Editing a minibinder against a Pseudomonas DUF2591 protein

The target is a DUF2591 domain-containing protein from Pseudomonas, or possibly one domain of it: MSDRELLALAAKALDDPKLFANTTGGPWQYWIGFCEEMQCDVTRLWNPLEDDGDALRLANSVRLTIYHADLAVVVKHKQYSWEWLGEMVPEDGGDRNAAARRAIVRAAAEIGKSMQEKH

Our starting design is a helical minibinder of 94 residues: DDEVRELRRMLRRARRLGRRLQKALKRRAGGKELSVREQRRLQYIRRSMLSIAVKIDEAKEEKNPKDRKKLVKQIKKEIRKLIKFIERLIRENA

Structure prediction before any mutation:
């Protein structure tokens, strides 16, 4: 599953009307508000794979439990019985934040996938 | 400690082999999507590595020496089994 597919499913799990993508293949964005000085809508890019704040807000919104092992980040949820969902952490100075972000997005994408599968 | 350090080395070897397998599968696919069977095998390997990583933490935190030794022995068996599985798949897709 590509990063783009992961992000689309994670966005579905958030189910937030302020979160949108302008075009097929375009980046996901969050509507922040209207700026009276500039007379335009203000948006920001949304990418929980790259931004710690986006990842934290996503994890909180879908209520993930995050477990940090020395070599992995594992994610759990009260309503889902996932068998080992997470991301391995590189040993030699890898970015644990990046592993955590990806683990969070994988879990949110699984939730979004289950929401698509109504039947 | 020495036992946990050895377990980490063994898992590191499995991780390198897993990356090698993934590269071999992608090369053989020539840009096409991996088959359902290939995807399931990679998922199994991924789940096994996550499970082992958590078990290494459990062994590290176990205070009872007999229980800790039992956990370490079990984890070594799991890593060796995973390594052999990955090595077999690499040879089949070389």
């Amino acid at each position: 599953m590509s990063d783009r597919e992961l992000l689309a499913l994670a966005a579905k799990a958030l189910d937030d009307p302020k979160l949108f993508a302008n075009t097929t293949g375009g980046p996901w964005q969050y509507w922040i508000g209207f700026c009276e000085e500039m007379q335009c809508d203000v948006t920001r890019l949304w990418n929980p794979l790259e931004d710690d704040g986006d990842a934290l807000r996503l994890a909180n919104s879908v209520r993930l439990t995050i477990y940090h092992a020395d070599l992995a980040v594992v994610v759990k949820h009260k309503q889902y019985s996932w068998e080992w969902l997470g991301e391995m952490v590189p040993e030699d100075g890898g970015d644990r934040n990046a592993a955590a972000r990806r683990a969070i997005v994988r879990a949110a994408a699984e939730i979004g996938k289950s929401m698509q599968e109504k039947h | 400690d020495d036992e946990v350090r050895e377990l980490r080395r063994m898992l590191r070897r499995a991780r390198r082999l897993g990356r090698r397998l993934q590269k071999a599968l992608k090369r053989r696919a020539g840009g096409k999507e991996l088959s359902v069977r290939e995807q399931r095998r990679l998922q199994y390997i991924r789940r096994s590595m996550l499970s082992i990583a958590v078990k290494i933490d459990e062994a590290k935190e176990e205070k009872n020496p007999k229980d800790r030794k039992k956990l370490v022995k079990q984890i070594k068996k799991e890593i060796r089994k995973l390594i052999k599985f990955i090595e077999r798949l690499i040879r089949e897709n070389a």

The site centers on target strands carrying Y67, A69 and G86 through M88, bordered by loops with D70, L71, E83, W84 and V89 through E91. The binder meets it with its first two helices. Every structure here is computed, and each edit's effect is inferred from those models rather than measured. Edited positions always belong to the binder.

1. We begin with D to E at position 57, which probably binds more loosely than the start, our running best. On the second helix, D57 hydrogen-bonds to the target's Y67 and the backbone of D70. The longer glutamate keeps only the backbone bond, and the binder's A53 loses contact with target L71 and M88. The extra length may disturb the helix's seating.

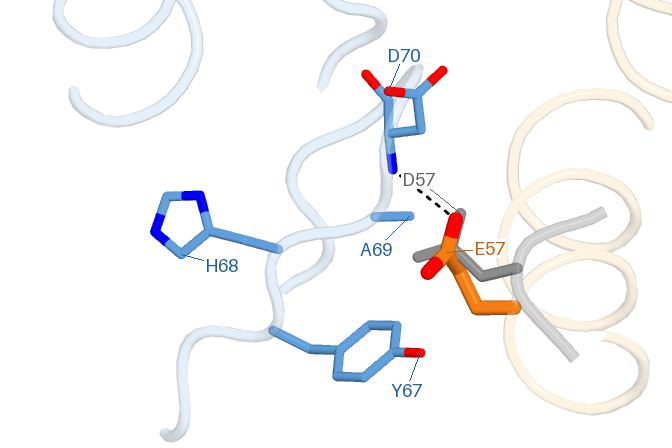
D to E at position 57 beside target Y67, A69 and D70, with the old side chain gray, the new one orange and the target blue. These views use one predicted model apiece and draw its polar contacts as dashes; the text counts only contacts that most of the models share.

2. Next come R to E at position 46 and K to R at position 60. Predicted verdict: a loss. Glutamate turns a like-charge encounter with target R106 into a salt bridge, but gives up arginine's bonds to E87 and the G86 backbone. Position 60 still pairs with target D70. We cannot separate the two edits' effects.

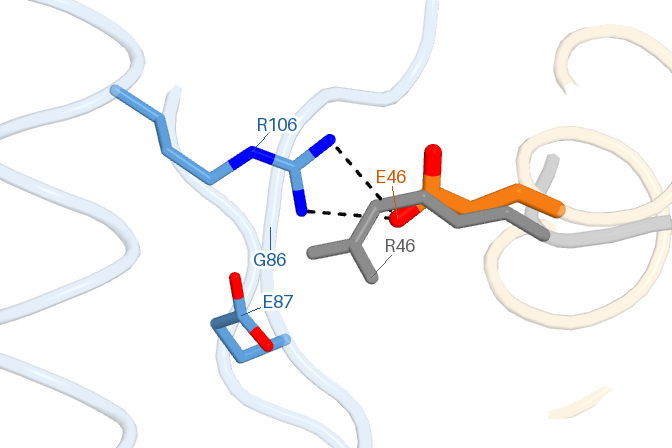
R to E at position 46, with target G86, E87 and R106.

3. With R to F at position 47, predicted recognition of the target is poorer. The ring lies against target E83 and W84, but cannot donate arginine's hydrogen bond to the E83 backbone. Aromatic contact appears to be a poor exchange here.

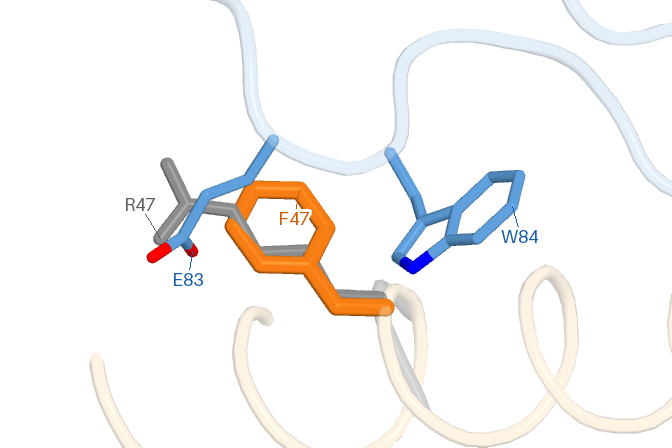
R to F at position 47, with target E83 and W84.

4. Swapping in L to S at position 11, R to H at position 46 and A to T at position 53 should leave a weaker binder. Serine loses leucine's glancing contact with target L71 and M88, histidine drops the salt bridge to E87, and threonine trades M88 for A72. Any of these could contribute.

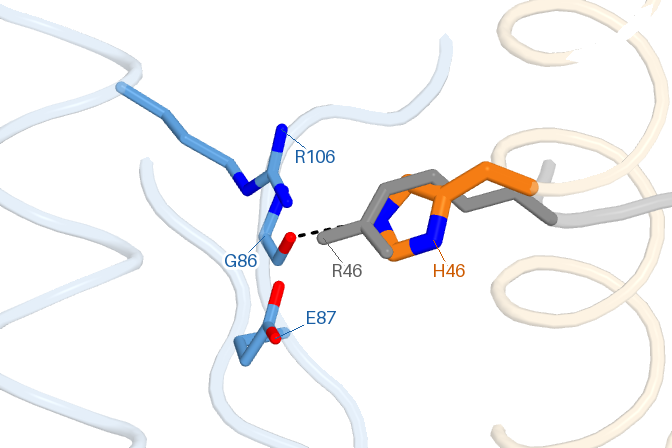
R to H at position 46, with target G86, E87 and R106.

5. What R to H at position 47, L to H at position 50 and S to L at position 51 do, basically, is sharply reduce predicted binding. All three original residues touch target W84. The variant has no reliable placement, so we cannot read its contacts, though a polar ring may suit the largely nonpolar surroundings of position 50 poorly.

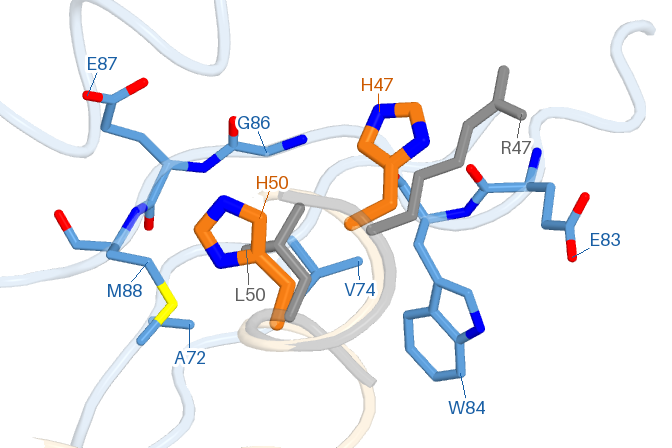
L to H at position 50 and R to H at position 47, laid onto the earlier design's pose, with target E83, W84 and G86 through M88.

6. The modeled complex suggests that L to V at position 50 tightens binding. Valine keeps leucine's contacts with target W84, G86, E87 and M88 and adds A72, although the binder's R46 loses its bonds to G86 and E87. A shorter side chain may let the helix settle better against the strands. This becomes the running best.

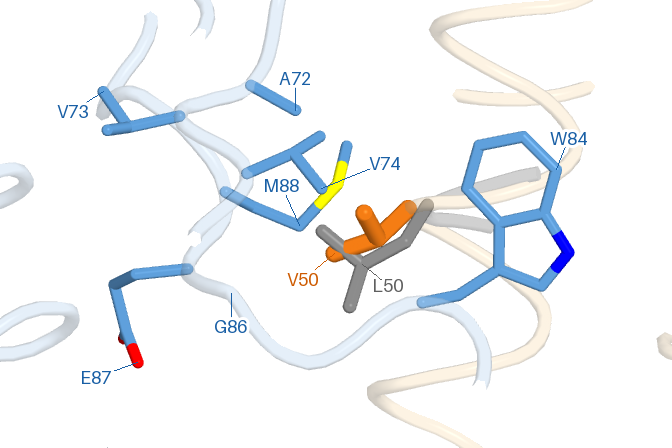
L to V at position 50, with target A72, W84 and G86 through M88.

7. Take R to S at position 47, M to R at position 49 and I to L at position 52: probably far looser than the running best. R47 rested on target W84 and M49 on M88, while I52 had no stable partner. Putting a charge against M88 could be costly, but with no dependable pose that remains a guess.

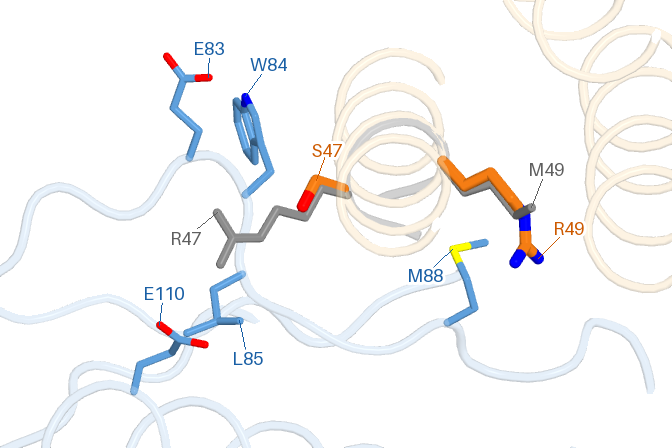
R to S at position 47 and M to R at position 49, with target E83, W84 and M88.

8. Now we try R to Y at position 12, R to L at position 46 and L to A at position 89. Predicted verdict: a gain, and we carry all three forward. On the first helix, R12 touched only target E91. Tyrosine spreads across L71 and M88 through E91, and hydrogen-bonds to the V89 backbone. The binder's R8 and R16 also bond to E91.

Leucine at 46 keeps contact with target R106 without the charge repulsion, while position 89, on the third helix, is away from the interface. Both interface edits look helpful, but neither is tested alone.

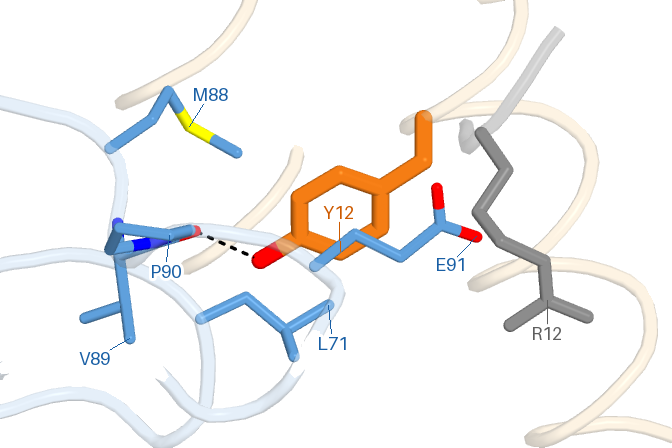
R to Y at position 12, with target L71 and M88 through E91.

9. With Q to T at position 43, predicted recognition is intact. Glutamine only grazes target E110, and threonine makes no lasting contact, so there seems little to lose. The running best stays.

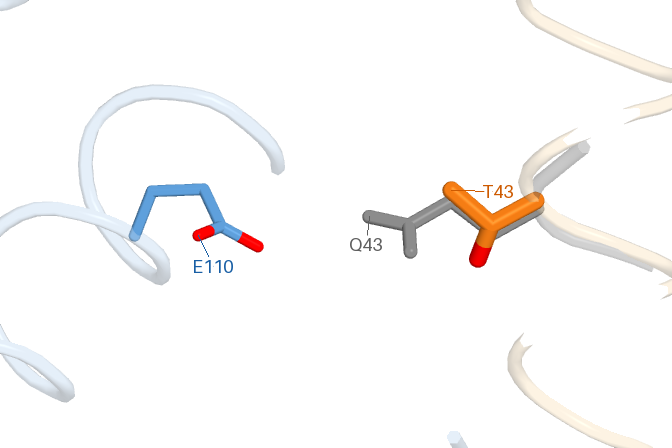
Q to T at position 43, with target E110.

10. Swapping in Y to W at position 12 and R to H at position 47 should leave a much weaker binder. Tryptophan covers the same target residues but loses the V89 backbone bond, which the binder's R15 picks up, and R8 loses its bond to target E91. Histidine keeps W84 and bonds to the E83 backbone. These modest shifts do not explain so large a drop.

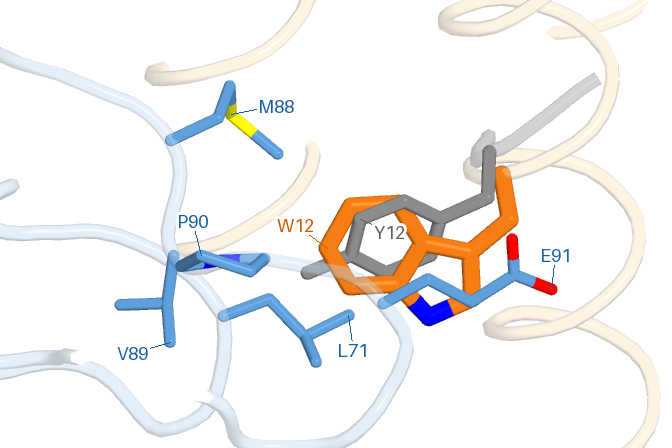
Y to W at position 12, with target L71 and M88 through E91.

11. What Y to L at position 12 and D to V at position 57 do is greatly reduce expected binding. No trustworthy pose emerges. Neither new side chain can hydrogen-bond, so the pair may remove anchors to the target backbone at both V89 and D70.

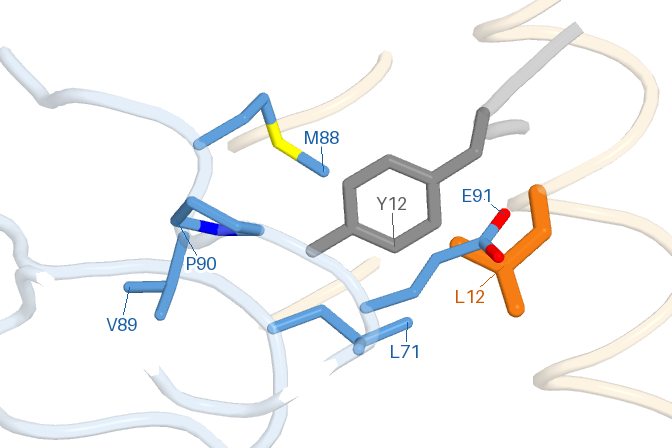
Y to L at position 12, with target L71 and M88 through E91.

12. The model suggests that R to I at position 8 leaves binding about the same. Isoleucine still leans on target L71 but loses the bond to the E91 backbone, which therefore seems dispensable. We keep arginine.

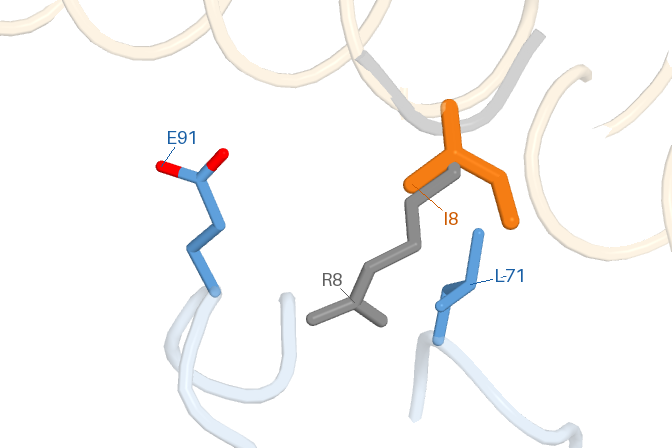
R to I at position 8, with target L71 and E91.

13. Consider Y to F at position 12, R to L at position 16 and A to V at position 53: probably far looser than the running best. The edits remove tyrosine's hydroxyl and the charge that pairs with target E91, and add bulk beside L71. The placement is too uncertain to show which matters.

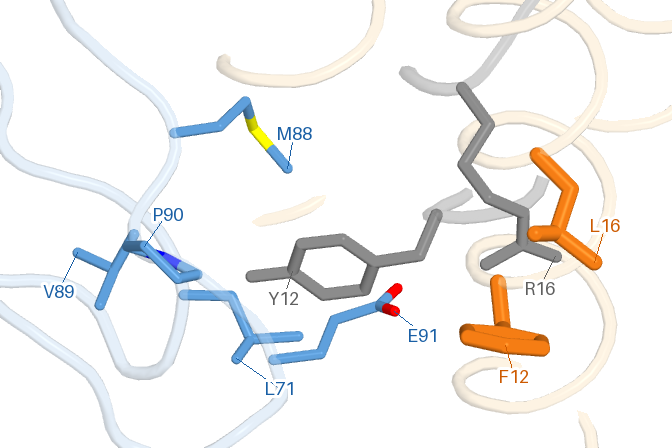
Y to F at position 12 and R to L at position 16, with target L71 and M88 through E91.

14. Here we have R to Y at position 16 and L to Y at position 46. Predicted verdict: a large loss. Y46 touches target E87 and hydrogen-bonds to R106, but the salt bridge from position 16 to E91 disappears, and the binder's V50 loses target A72. The missing charge pair or the larger ring at 46 could be responsible.

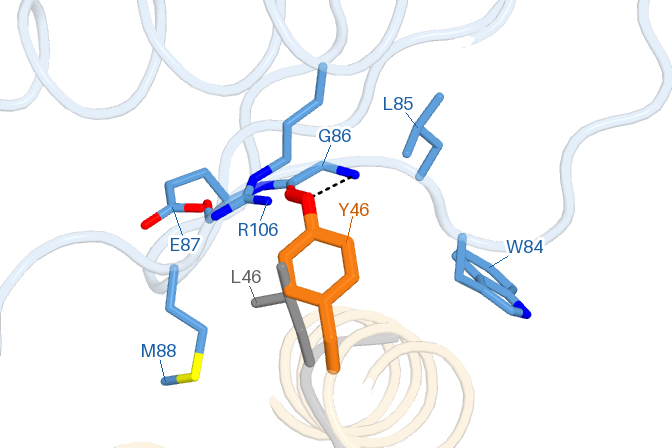
L to Y at position 46, with target G86, E87 and R106.

15. With R to S at position 47 and S to R at position 51, predicted recognition is better, and this becomes the running best. Serine leaves target W84 and hydrogen-bonds to the E83 backbone. One helical turn along, arginine replaces a small contact with W84 with a long side chain suited to lying against an aromatic ring. The same serine appears in trial 7, so its value may depend on its neighbors.

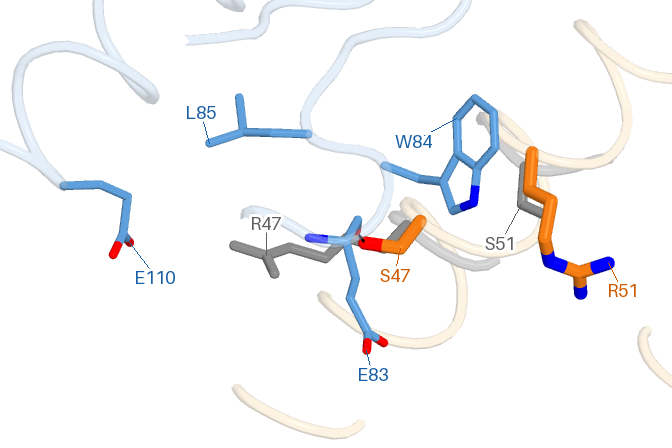
R to S at position 47 and S to R at position 51, with target E83 and W84.

16. Swapping in R to Q at position 68 and K to R at position 69 should leave an equally good binder. Both sit on the third helix, without steady target contact before or after. We keep the running best.

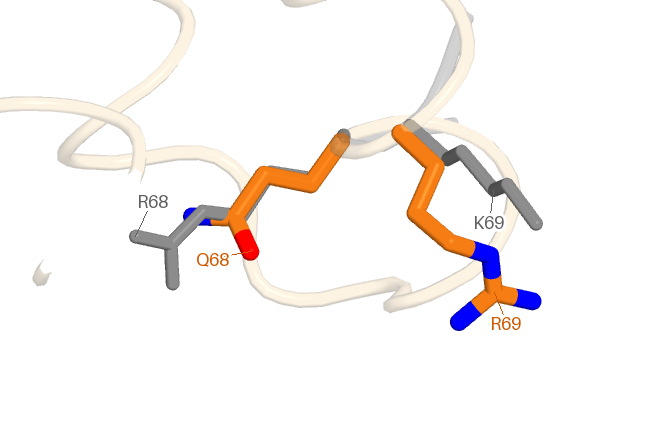
R to Q at position 68 and K to R at position 69, with no target residue close enough to draw.

17. What A to L at position 53 does, basically, is sharply reduce predicted binding. Leucine adds target A72 and M88 to alanine's contact with L71, but the first helix pays: L11 loses target M88, Y12 loses P90, and R16 loses its salt bridge to E91. The bulk probably wedges that helix away, which is consistent with the threonine and valine variants faring poorly too.

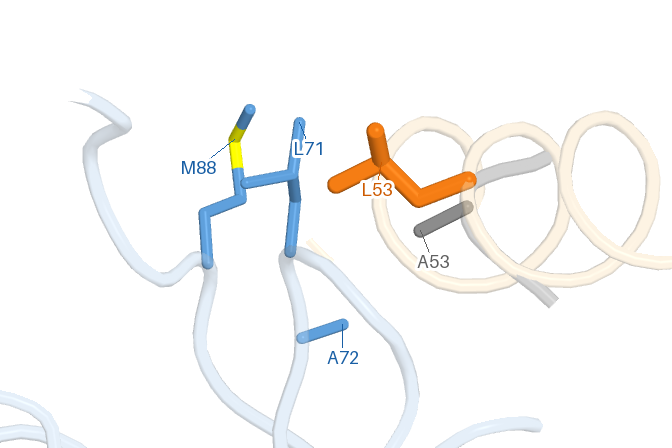
A to L at position 53, with target L71, A72 and M88.

18. The modeled complex suggests that L to M at position 11 with R to A at position 40 loosens binding. Methionine reaches target L71 as well as M88, but the binder's V50 loses target A72 and E87. Position 40 has no steady target contact, though an indirect effect remains possible.

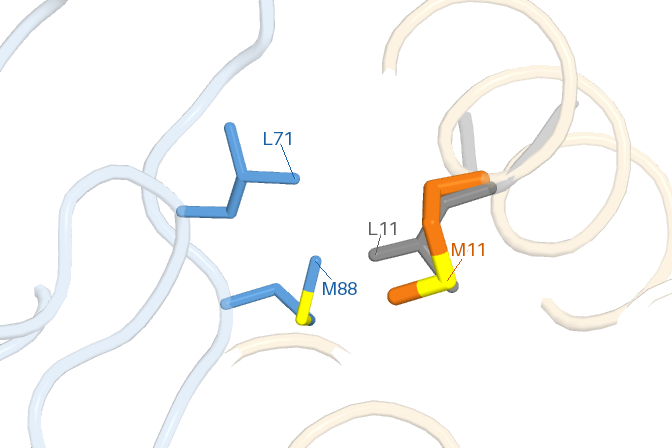
L to M at position 11, with target L71 and M88.

The best design overall comes from trial 15 and also carries the edits of trials 6 and 8. It has a confidently modeled interface and is predicted to bind far better than the start: DDEVRELRRMLYRARRLGRRLQKALKRRAGGKELSVREQRRLQYILSSMVRIAVKIDEAKEEKNPKDRKKLVKQIKKEIRKLIKFIERAIRENA

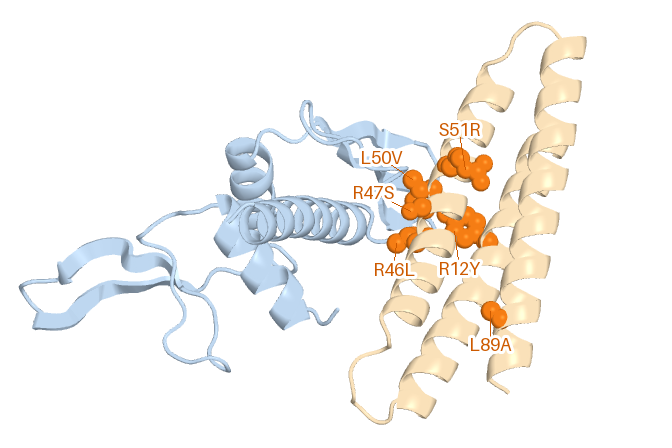
The final complex, with the target pale blue, the binder pale orange and side chains that differ from the start as orange spheres.

So what does this target want? The predictions favor compact nonpolar residues at the center: valine at binder position 50 against target A72 and W84 through E87, and alanine at 53 against L71. Around them, the binder's L11 and M49 cover target M88, and V54 meets Y67 and W84. On the first helix, the favored designs have tyrosine at 12, bonding to the target's V89 backbone, and arginine at 16, pairing with E91.

Along the second helix, they have leucine at 46, serine at 47 together with arginine at 51 by target E83 and W84, and aspartate at 57 and lysine at 60 by D70. Several of these preferences rest on combined edits. The clearest things to avoid are bulk at 53, a longer acid at 57 and phenylalanine at 47. An added contact is no guarantee of better predicted binding when it costs contacts elsewhere.